Study notes on a small helical binder for a bacterial PAS domain protein

The surface that the binder covers is mostly greasy: a helical stretch and the loop leading into it, flanked by strands and edged with a few charged residues. It belongs to a PAS domain protein from Alphaproteobacteria, and the binder is a 65-residue minibinder that lays two helices and a short tail across it.

Target sequence: MIQIYPSEDYPDFSYMNEPHPIEAQSLQPAHPVMAFYQYWLSLNDGKTPHRTTFNPFKVPSALPWIILFEQVAASDDPEAEPDYRVRLHGSGISAVIKASWKGRLLSQQMDHAMFLKRCAEFKRVLDSGQPQFSRGDMIVNQIKWIITRGIFPMHVEGGSPQIFFLGVSEKHI

Starting binder sequence: MSPRDRQFQRKPEAFIPEVIAESRRAARRAGRGDLSDADWRAVRRFIRRVKRAARRLFDVLGEPV

This is the structural model for those sequences.
Amino acid sequence: MIQIYPSEDYPDFSYMNEPHPIEAQSLQPAHPVMAFYQYWLSLNDGKTPHRTTFNPFKVPSALPWIILFEQVAASDDPEAEPDYRVRLHGSGISAVIKASWKGRLLSQQMDHAMFLKRCAEFKRVLDSGQPQFSRGDMIVNQIKWIITRGIFPMHVEGGSPQIFFLGVSEKHI
Amino acid sequence: MSPRDRQFQRKPEAFIPEVIAESRRAARRAGRGDLSDADWRAVRRFIRRVKRAARRLFDVLGEPV
Repeated sequence: MIQIYPSEDYPDFSYMNEPHPIEAQSLQPAHPVMAFYQYWLSLNDGKTPHRTTFNPFKVPSALPWIILFEQVAASDDPEAEPDYRVRLHGSGISAVIKASWKGRLLSQQMDHAMFLKRCAEFKRVLDSGQPQFSRGDMIVNQIKWIITRGIFPMHVEGGSPQIFFLGVSEKHI
Repeated sequence: MSPRDRQFQRKPEAFIPEVIAESRRAARRAGRGDLSDADWRAVRRFIRRVKRAARRLFDVLGEPV
């Protein structure tokens, strides 16, 4: 099912269907998600690395496709699902969405049902300490895209956990 | 100099030689002997873009949370 959000308060963004899981091994070695994954694995022997070890110059092909999310409390209720704030995103993401999401909350980008699905996948990554990979079809500003997704956890000393989300997007023609 | 600053200085140095080496391999695959003036301009533009993107990410990663 395709869901279209109002453009003023939310980007015109929807997945045409739920992104399906893929194995990292299905990606070509030079693919930006695979390049990021190999670097991520190197930082702490396959376990979640600390962000202080991350050097962006090691993954130049991935930089355009990064969204850095920071987990934030959604309410005073400790049982409520957390939200995620965009700290920054790369120029490739900017070209796809034609906007800046810096400072916006994930919940502000989609309807509540879609938000809960995204939160659930982030929670699985944070709980397991392992990245997850997926591929999907999405519509952004009435353009159809194929997106290859990599969701990577990162430890932050004295702070909320962070997610390096890679959304490598190409037009569907 | 912080450990992050030392790491940053070392990593940019390794990055630039690798970009140049890959660009030379690409020129040879395309039948050119070495990098042309146009190739060098493209290499410089790419390195600047990566440095800009990387610095923005370093700045955010260095902020308290």

At the start, binder residues P12, F15, V50, K51, A54 and F58 gather around target F57. Binder L57 and L61 reach target F54 and F164, V60 covers target R87 and L88, E63 pairs with target R87, and V65 rests on target V156 and G159. The complexes and the verdicts on binding are all computed; nothing here is measured. Each step tests mutations on the best design so far, called the reference.

How would you rate F8→H/F46→Y for affinity: positive, negative or null?

Positive, most likely, so this variant becomes the reference. Position 8, on the binder's first helix, only grazes target F57 as phenylalanine and has no lasting contact as histidine. Position 46, on the second helix, touches target P60 lightly before and after, with Y46 also brushing S61. Contacts this slight do not explain the gain.

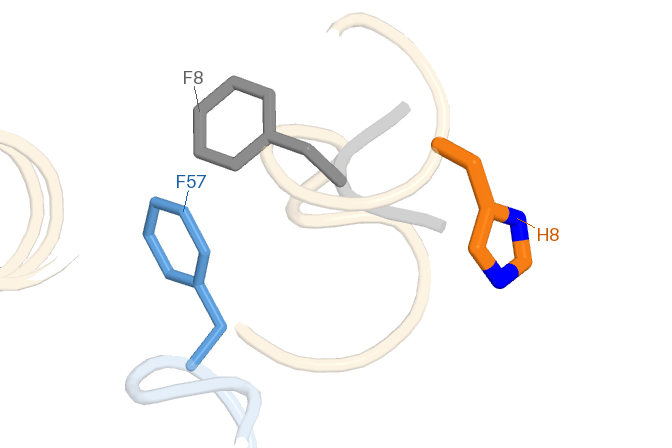
Close-up of F8→H near target F57, with the old side chain gray, the new one orange and the target's residues blue. Dashes in these pictures mark polar contacts in a single prediction; a bond that most other predictions lack is treated as absent in the text.

I was wondering whether you might tell me if A53→W/V65→Y makes this a weaker binder of the target?

Yes, a much weaker one by prediction, and the reference stays. In the reference, A53 on the second helix sits against target L63, and V65 in the tail lies on target V156 and G159. With both mutations, the model finds no trustworthy placement. Two much larger side chains probably crowd these spots, though the pair does not show which does the harm.

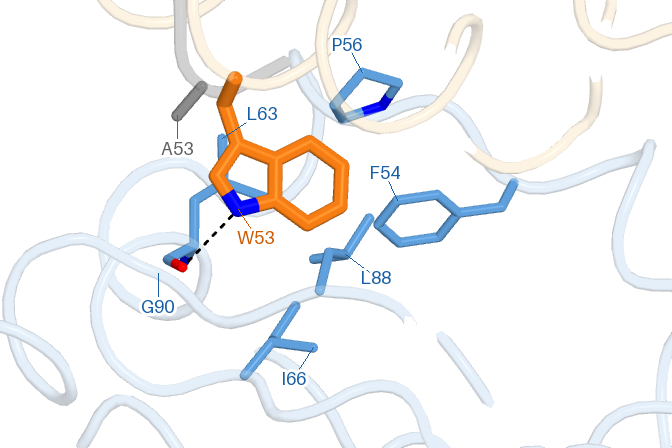
Close-up of A53→W, with target residues F54, P56, L63, I66, L88 and G90.

Does R56→K/V60→T make the binder stickier to the target?

No, it is predicted to be far less sticky, and the reference is kept. Both positions are on the second helix: R56 lightly touches target L88 and H89, while V60 covers R87 and L88. The variant's pose is too uncertain to read new contacts. Threonine is more polar than valine, which may suit L88 poorly, but the lysine could also contribute.

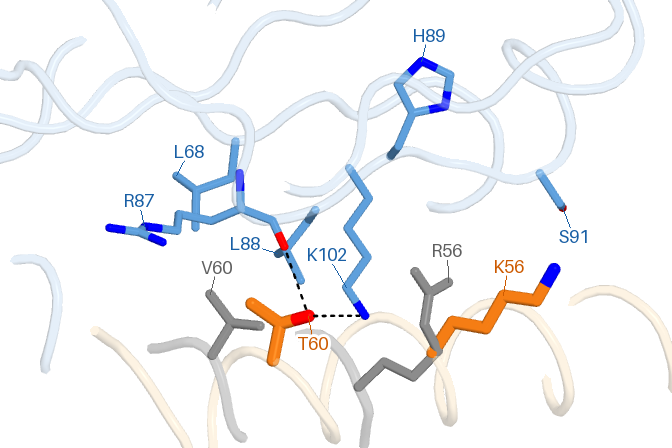
Close-up of V60→T and R56→K, with target residues L68, R87, L88, H89, S91 and K102.

Is binding to the target worse or better with R10→D/P12→D?

Neither; it is predicted to be about unchanged, and the reference carries on as it was. On the first helix, R10 only skims target F57, and D10 loses even that. P12 rests on F57, and so does D12. Little contact is at stake, which probably explains the flat result.

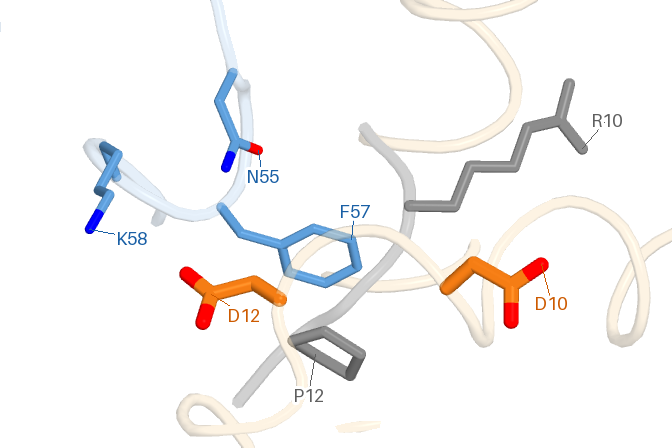
Close-up of P12→D and R10→D, with target residues N55, F57 and K58.

Would ordering P12→Y/F58→H give me a better binder than I have now?

Yes, a far better one by prediction, and it becomes the reference. Y12 still lies on target F57. On the second helix, F58 covers target N55, P56 and F57, whereas H58 only brushes P56. Meanwhile binder H8 and K11 settle onto F57, K11 also reaches N55, and K51 loses its hold on F57. An aromatic ring at position 12 is probably a better partner for F57 than proline, but the pair leaves the credit undivided.

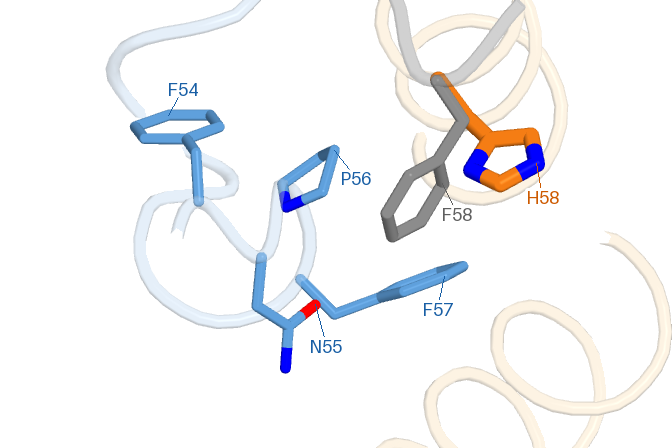
Close-up of F58→H, with target residues F54, N55, P56 and F57.

Could you describe how F15→Y/P64→E fares against the target compared with the reference?

It is expected to fare far worse, so the reference stands. F15, on the first helix, packs against target F57 and P60; P64, in the tail, lightly touches R87. The changed binder has no reliable modelled position. Tyrosine's added hydroxyl may sit badly in a greasy contact, but E64 cannot be ruled out as the cause.

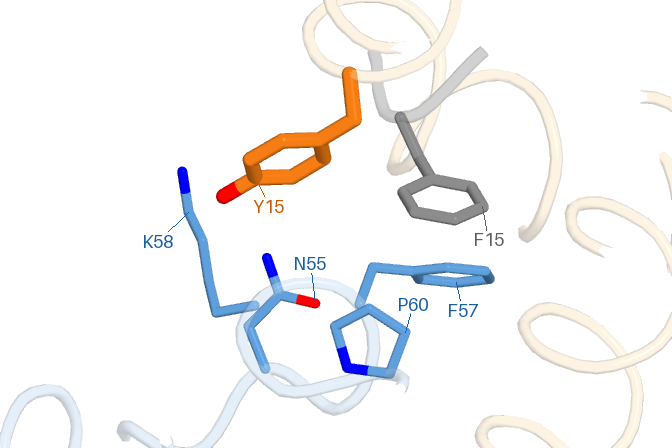
Close-up of F15→Y, laid onto the earlier design's pose, with target residues N55, F57, K58 and P60.

How would you rate Y12→F/V65→A for affinity: positive, negative or null?

Negative, most likely, and strongly so; the reference is unchanged. Y12 covers target F57 from the first helix, and V65 covers V156 and G159 from the tail. The model cannot place the variant with any certainty. Alanine is smaller than valine and probably fills the tail contact less well, though the loss of tyrosine's hydroxyl may matter too.

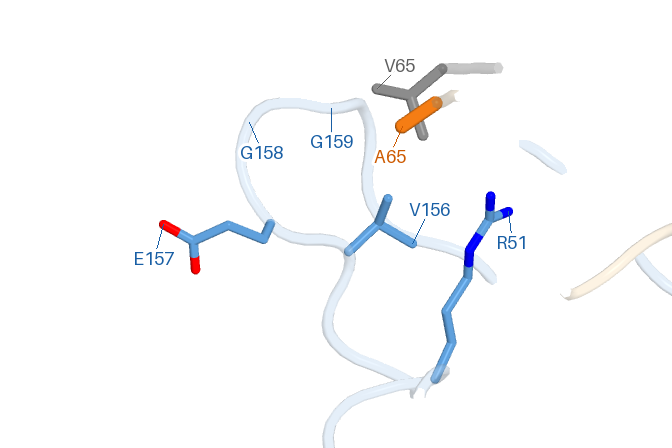
Close-up of V65→A, with target residues R51, V156, E157, G158 and G159.

I was wondering whether you might tell me if H8→F/K11→R makes this a weaker binder of the target?

Not weaker; stronger, by prediction, and this variant is the new reference. Both positions are on the first helix. Position 8 lies on target F57 as histidine and again as phenylalanine, the residue it started with. K11 and R11 both pack on target N55 and F57, but R11 adds a side-chain hydrogen bond to the backbone of F54. That extra bond is a likely source of the gain, though F8 may share in it.

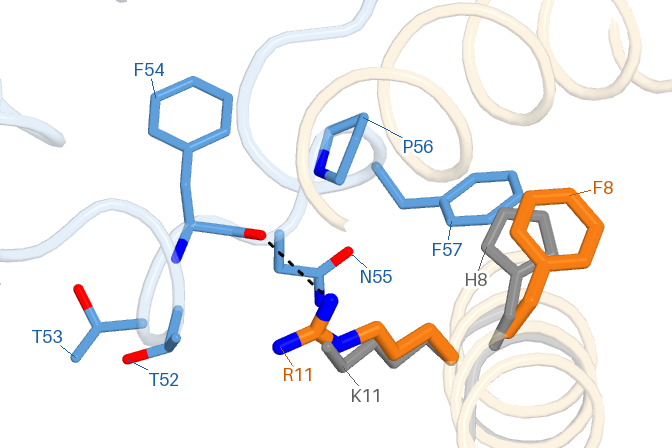
Close-up of K11→R and H8→F, with target residues T52, T53, F54, N55, P56 and F57.

Does R11→T/L61→Q make the binder stickier to the target?

No, far less sticky by prediction, so the reference remains. R11 loses its bond to F54 and its packing on N55 and F57, and T11 replaces none of it. On the second helix, L61 packs on target R51, F54 and F164 and its backbone bonds to R51; Q61 keeps no lasting contact. The pose shifts, and binder L57 and E63 lose contacts as well. A polar side chain probably suits the greasy site at 61 poorly, but both mutations cost contacts.

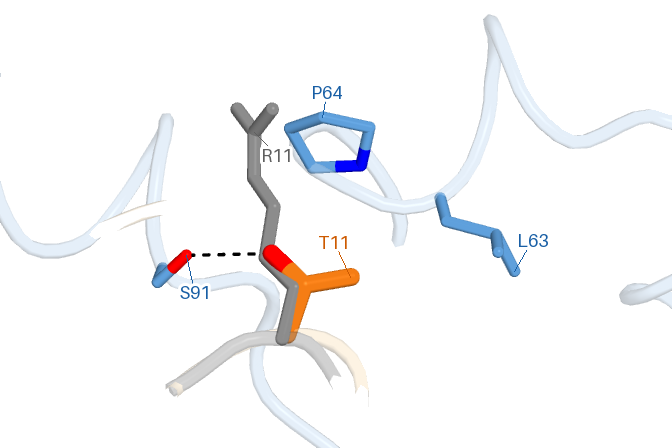
Close-up of R11→T, with the old binder laid onto the new pose and target residues L63, P64 and S91.

Is binding to the target worse or better with R11→Q/Y12→I?

Worse, by prediction, and the reference is retained. Q11 still packs on target N55 and F57 but drops the hydrogen bond to the backbone of F54. I12 still lies on F57, and binder A54 gains a contact with P56. The missing bond may explain the loss, although isoleucine also removes an aromatic ring.

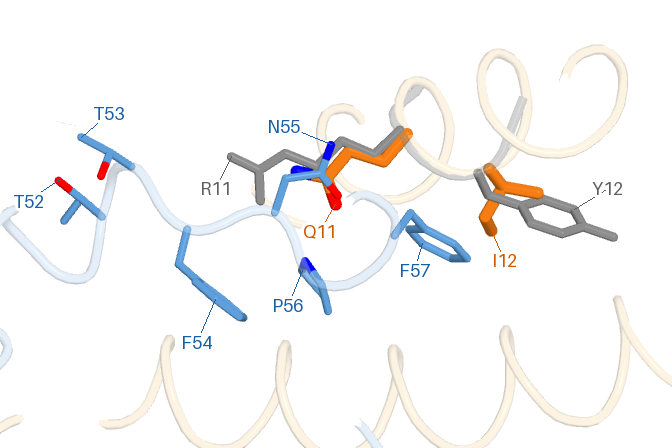
Close-up of R11→Q and Y12→I, with target residues T52, T53, F54, N55, P56 and F57.

Would ordering F8→R/P64→N give me a better binder than I have now?

No, a far worse one is expected, and the reference holds. F8 packs on target F57, but R8 finds no stable partner. In the tail, P64 and N64 both graze target R51, while neighboring V65 comes away from V156 and G159. A charged chain is probably a poor substitute for a greasy ring at position 8, though N64 may be what disturbs the tail.

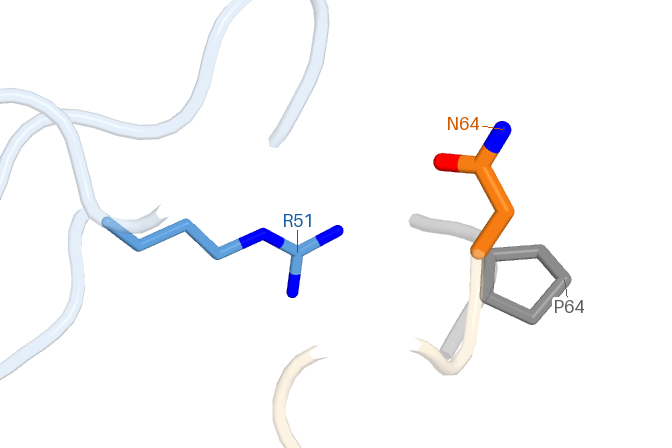
Close-up of P64→N, with target residue R51.

Could you describe how L57→N/V60→L fares against the target compared with the reference?

It is predicted to fare far worse, and the reference does not move. On the second helix, N57 gains hydrogen bonds to target R51 and keeps F54, P56 and L88, but loses F164. L60 covers R87 and L88 just as V60 does. The pose shifts; binder R56 loses its bond to the backbone of H89, and L61 loses its backbone bond to R51 and its packing on F54. Polar asparagine is probably a poor fit at this greasy site, but leucine's extra size may add to the trouble.

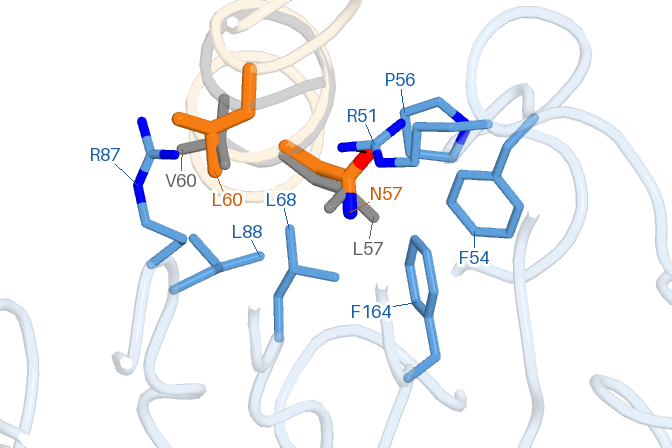
Close-up of L57→N and V60→L, with target residues R51, F54, P56, L68, R87, L88 and F164.

How would you rate R11→F/Y12→F for affinity: positive, negative or null?

Negative, most likely, by a wide margin; the reference stays. F11 gives up the bond to F54 but packs on target P56, F57, L63, I66 and L88, and F12 remains on F57. Even so, the pose shifts: binder F15 leaves F57, L57 leaves F54 and V60 leaves R87. The greasy ring at 11 probably draws the binder out of register, so new contacts there do not make up for old ones lost.

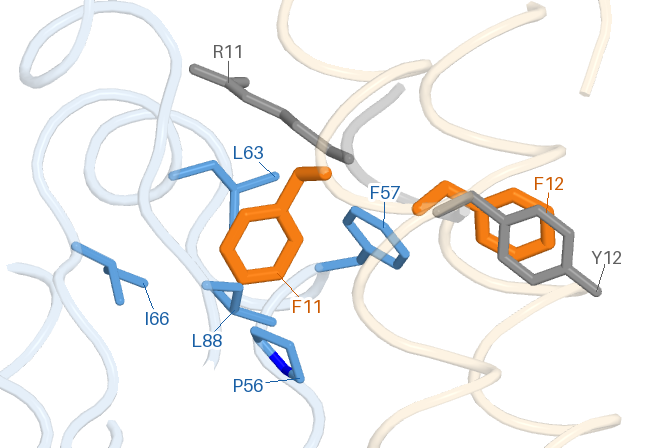
Close-up of R11→F and Y12→F, with the old binder laid onto the new pose and target residues P56, F57, L63, I66 and L88.

I was wondering whether you might tell me if A54→T/L61→A makes this a weaker binder of the target?

Yes, a much weaker one by prediction, so the reference is kept. A54, on the second helix, packs on target F57, and L61 holds R51, F54 and F164. Neither T54 nor A61 keeps a lasting contact, and the binder adopts a different pose. Alanine is probably too small to fill the site at 61, though T54 may also contribute.

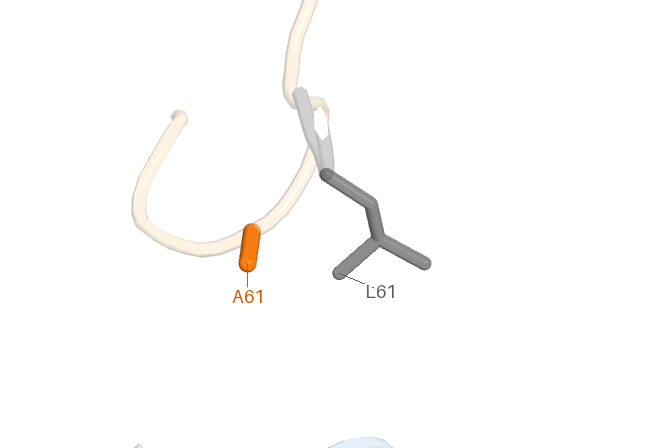
Close-up of L61→A, with the old binder laid onto the new pose and no target residue near enough to draw.

Does A54→W/E63→W make the binder stickier to the target?

No, it is predicted to be far less sticky, and the reference is untouched. A54 packs on target F57; E63, in the tail, forms a salt bridge with R87 and a backbone hydrogen bond to R51. The variant gives no dependable pose. Tryptophan at 63 cannot supply the negative charge that faces R87, a probable cost, while tryptophan at 54 may simply be too large.

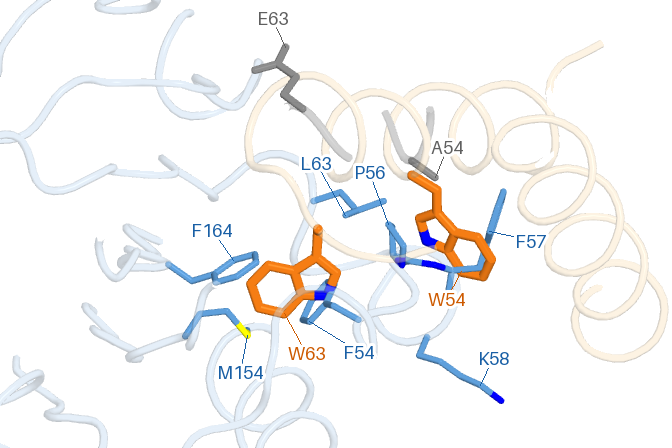
Close-up of E63→W and A54→W, laid onto the earlier design's pose, with target residues F54, P56, F57, K58, L63, M154 and F164.

Is binding to the target worse or better with K51→E/E63→V?

Far worse, by prediction, and the reference survives. K51, on the second helix, only skims target F57, while E51 packs on K58. V63 loses both the salt bridge with R87 and the backbone bond to R51. The pose shifts, and binder F15, R56 and L57 each lose a contact. Losing the negative charge opposite R87 is a likely cause, though E51 is not cleared.

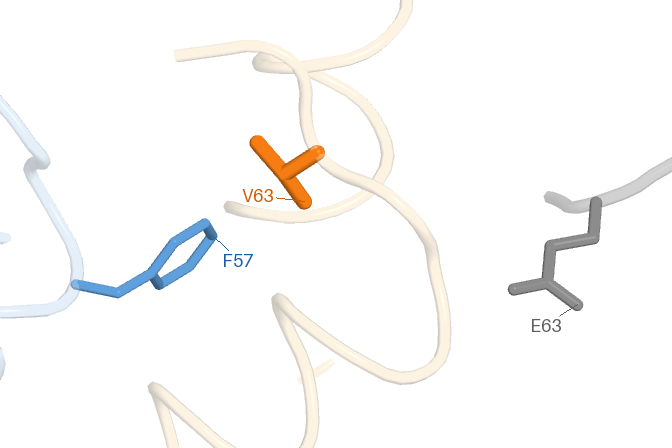
Close-up of E63→V, with the old binder laid onto the new pose and target residue F57.

The overall best is therefore the variant that brought in F8 and R11, which also carries Y12, Y46 and H58. It is predicted to bind far better than the starting design.

Final binder sequence: MSPRDRQFQRRYEAFIPEVIAESRRAARRAGRGDLSDADWRAVRRYIRRVKRAARRLHDVLGEPV

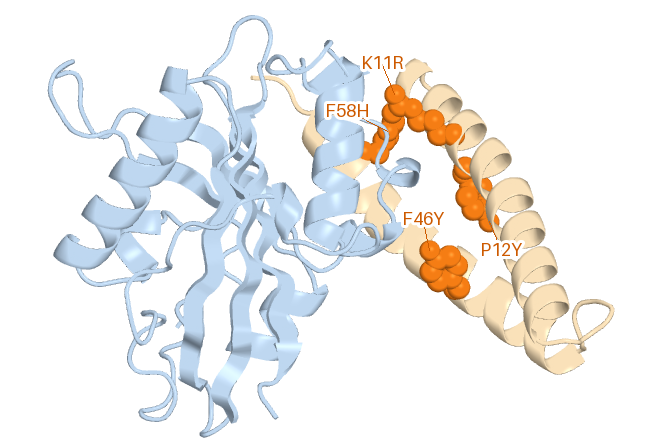
The whole final complex, with the target pale blue, the binder pale orange and the side chains that differ from the start as orange spheres.

What does this target want from a binder? Mutations always came in pairs, so each lesson is a leaning, not a proof. Around target F57, the predictions favor aromatic side chains at binder positions 8, 12 and 15, with small alanine at 54. At 11 they favor arginine, which packs on N55 and F57 and bonds to the backbone of F54; threonine, glutamine and phenylalanine all lose that bond, and all appear in weaker variants. On the second helix, the greasy surface favors leucine at 57 and 61, valine at 60 and alanine at 53, while position 58 accepts histidine. In the tail, glutamate at 63 answers the positive charge of target R87, and valine at 65 suits V156 and G159 better than the larger or smaller residue tried. The things to avoid are polar residues at 57 and 61, bulky ones at 53 and 54, loss of the charge at 63, and new greasy contacts that pull the binder out of place.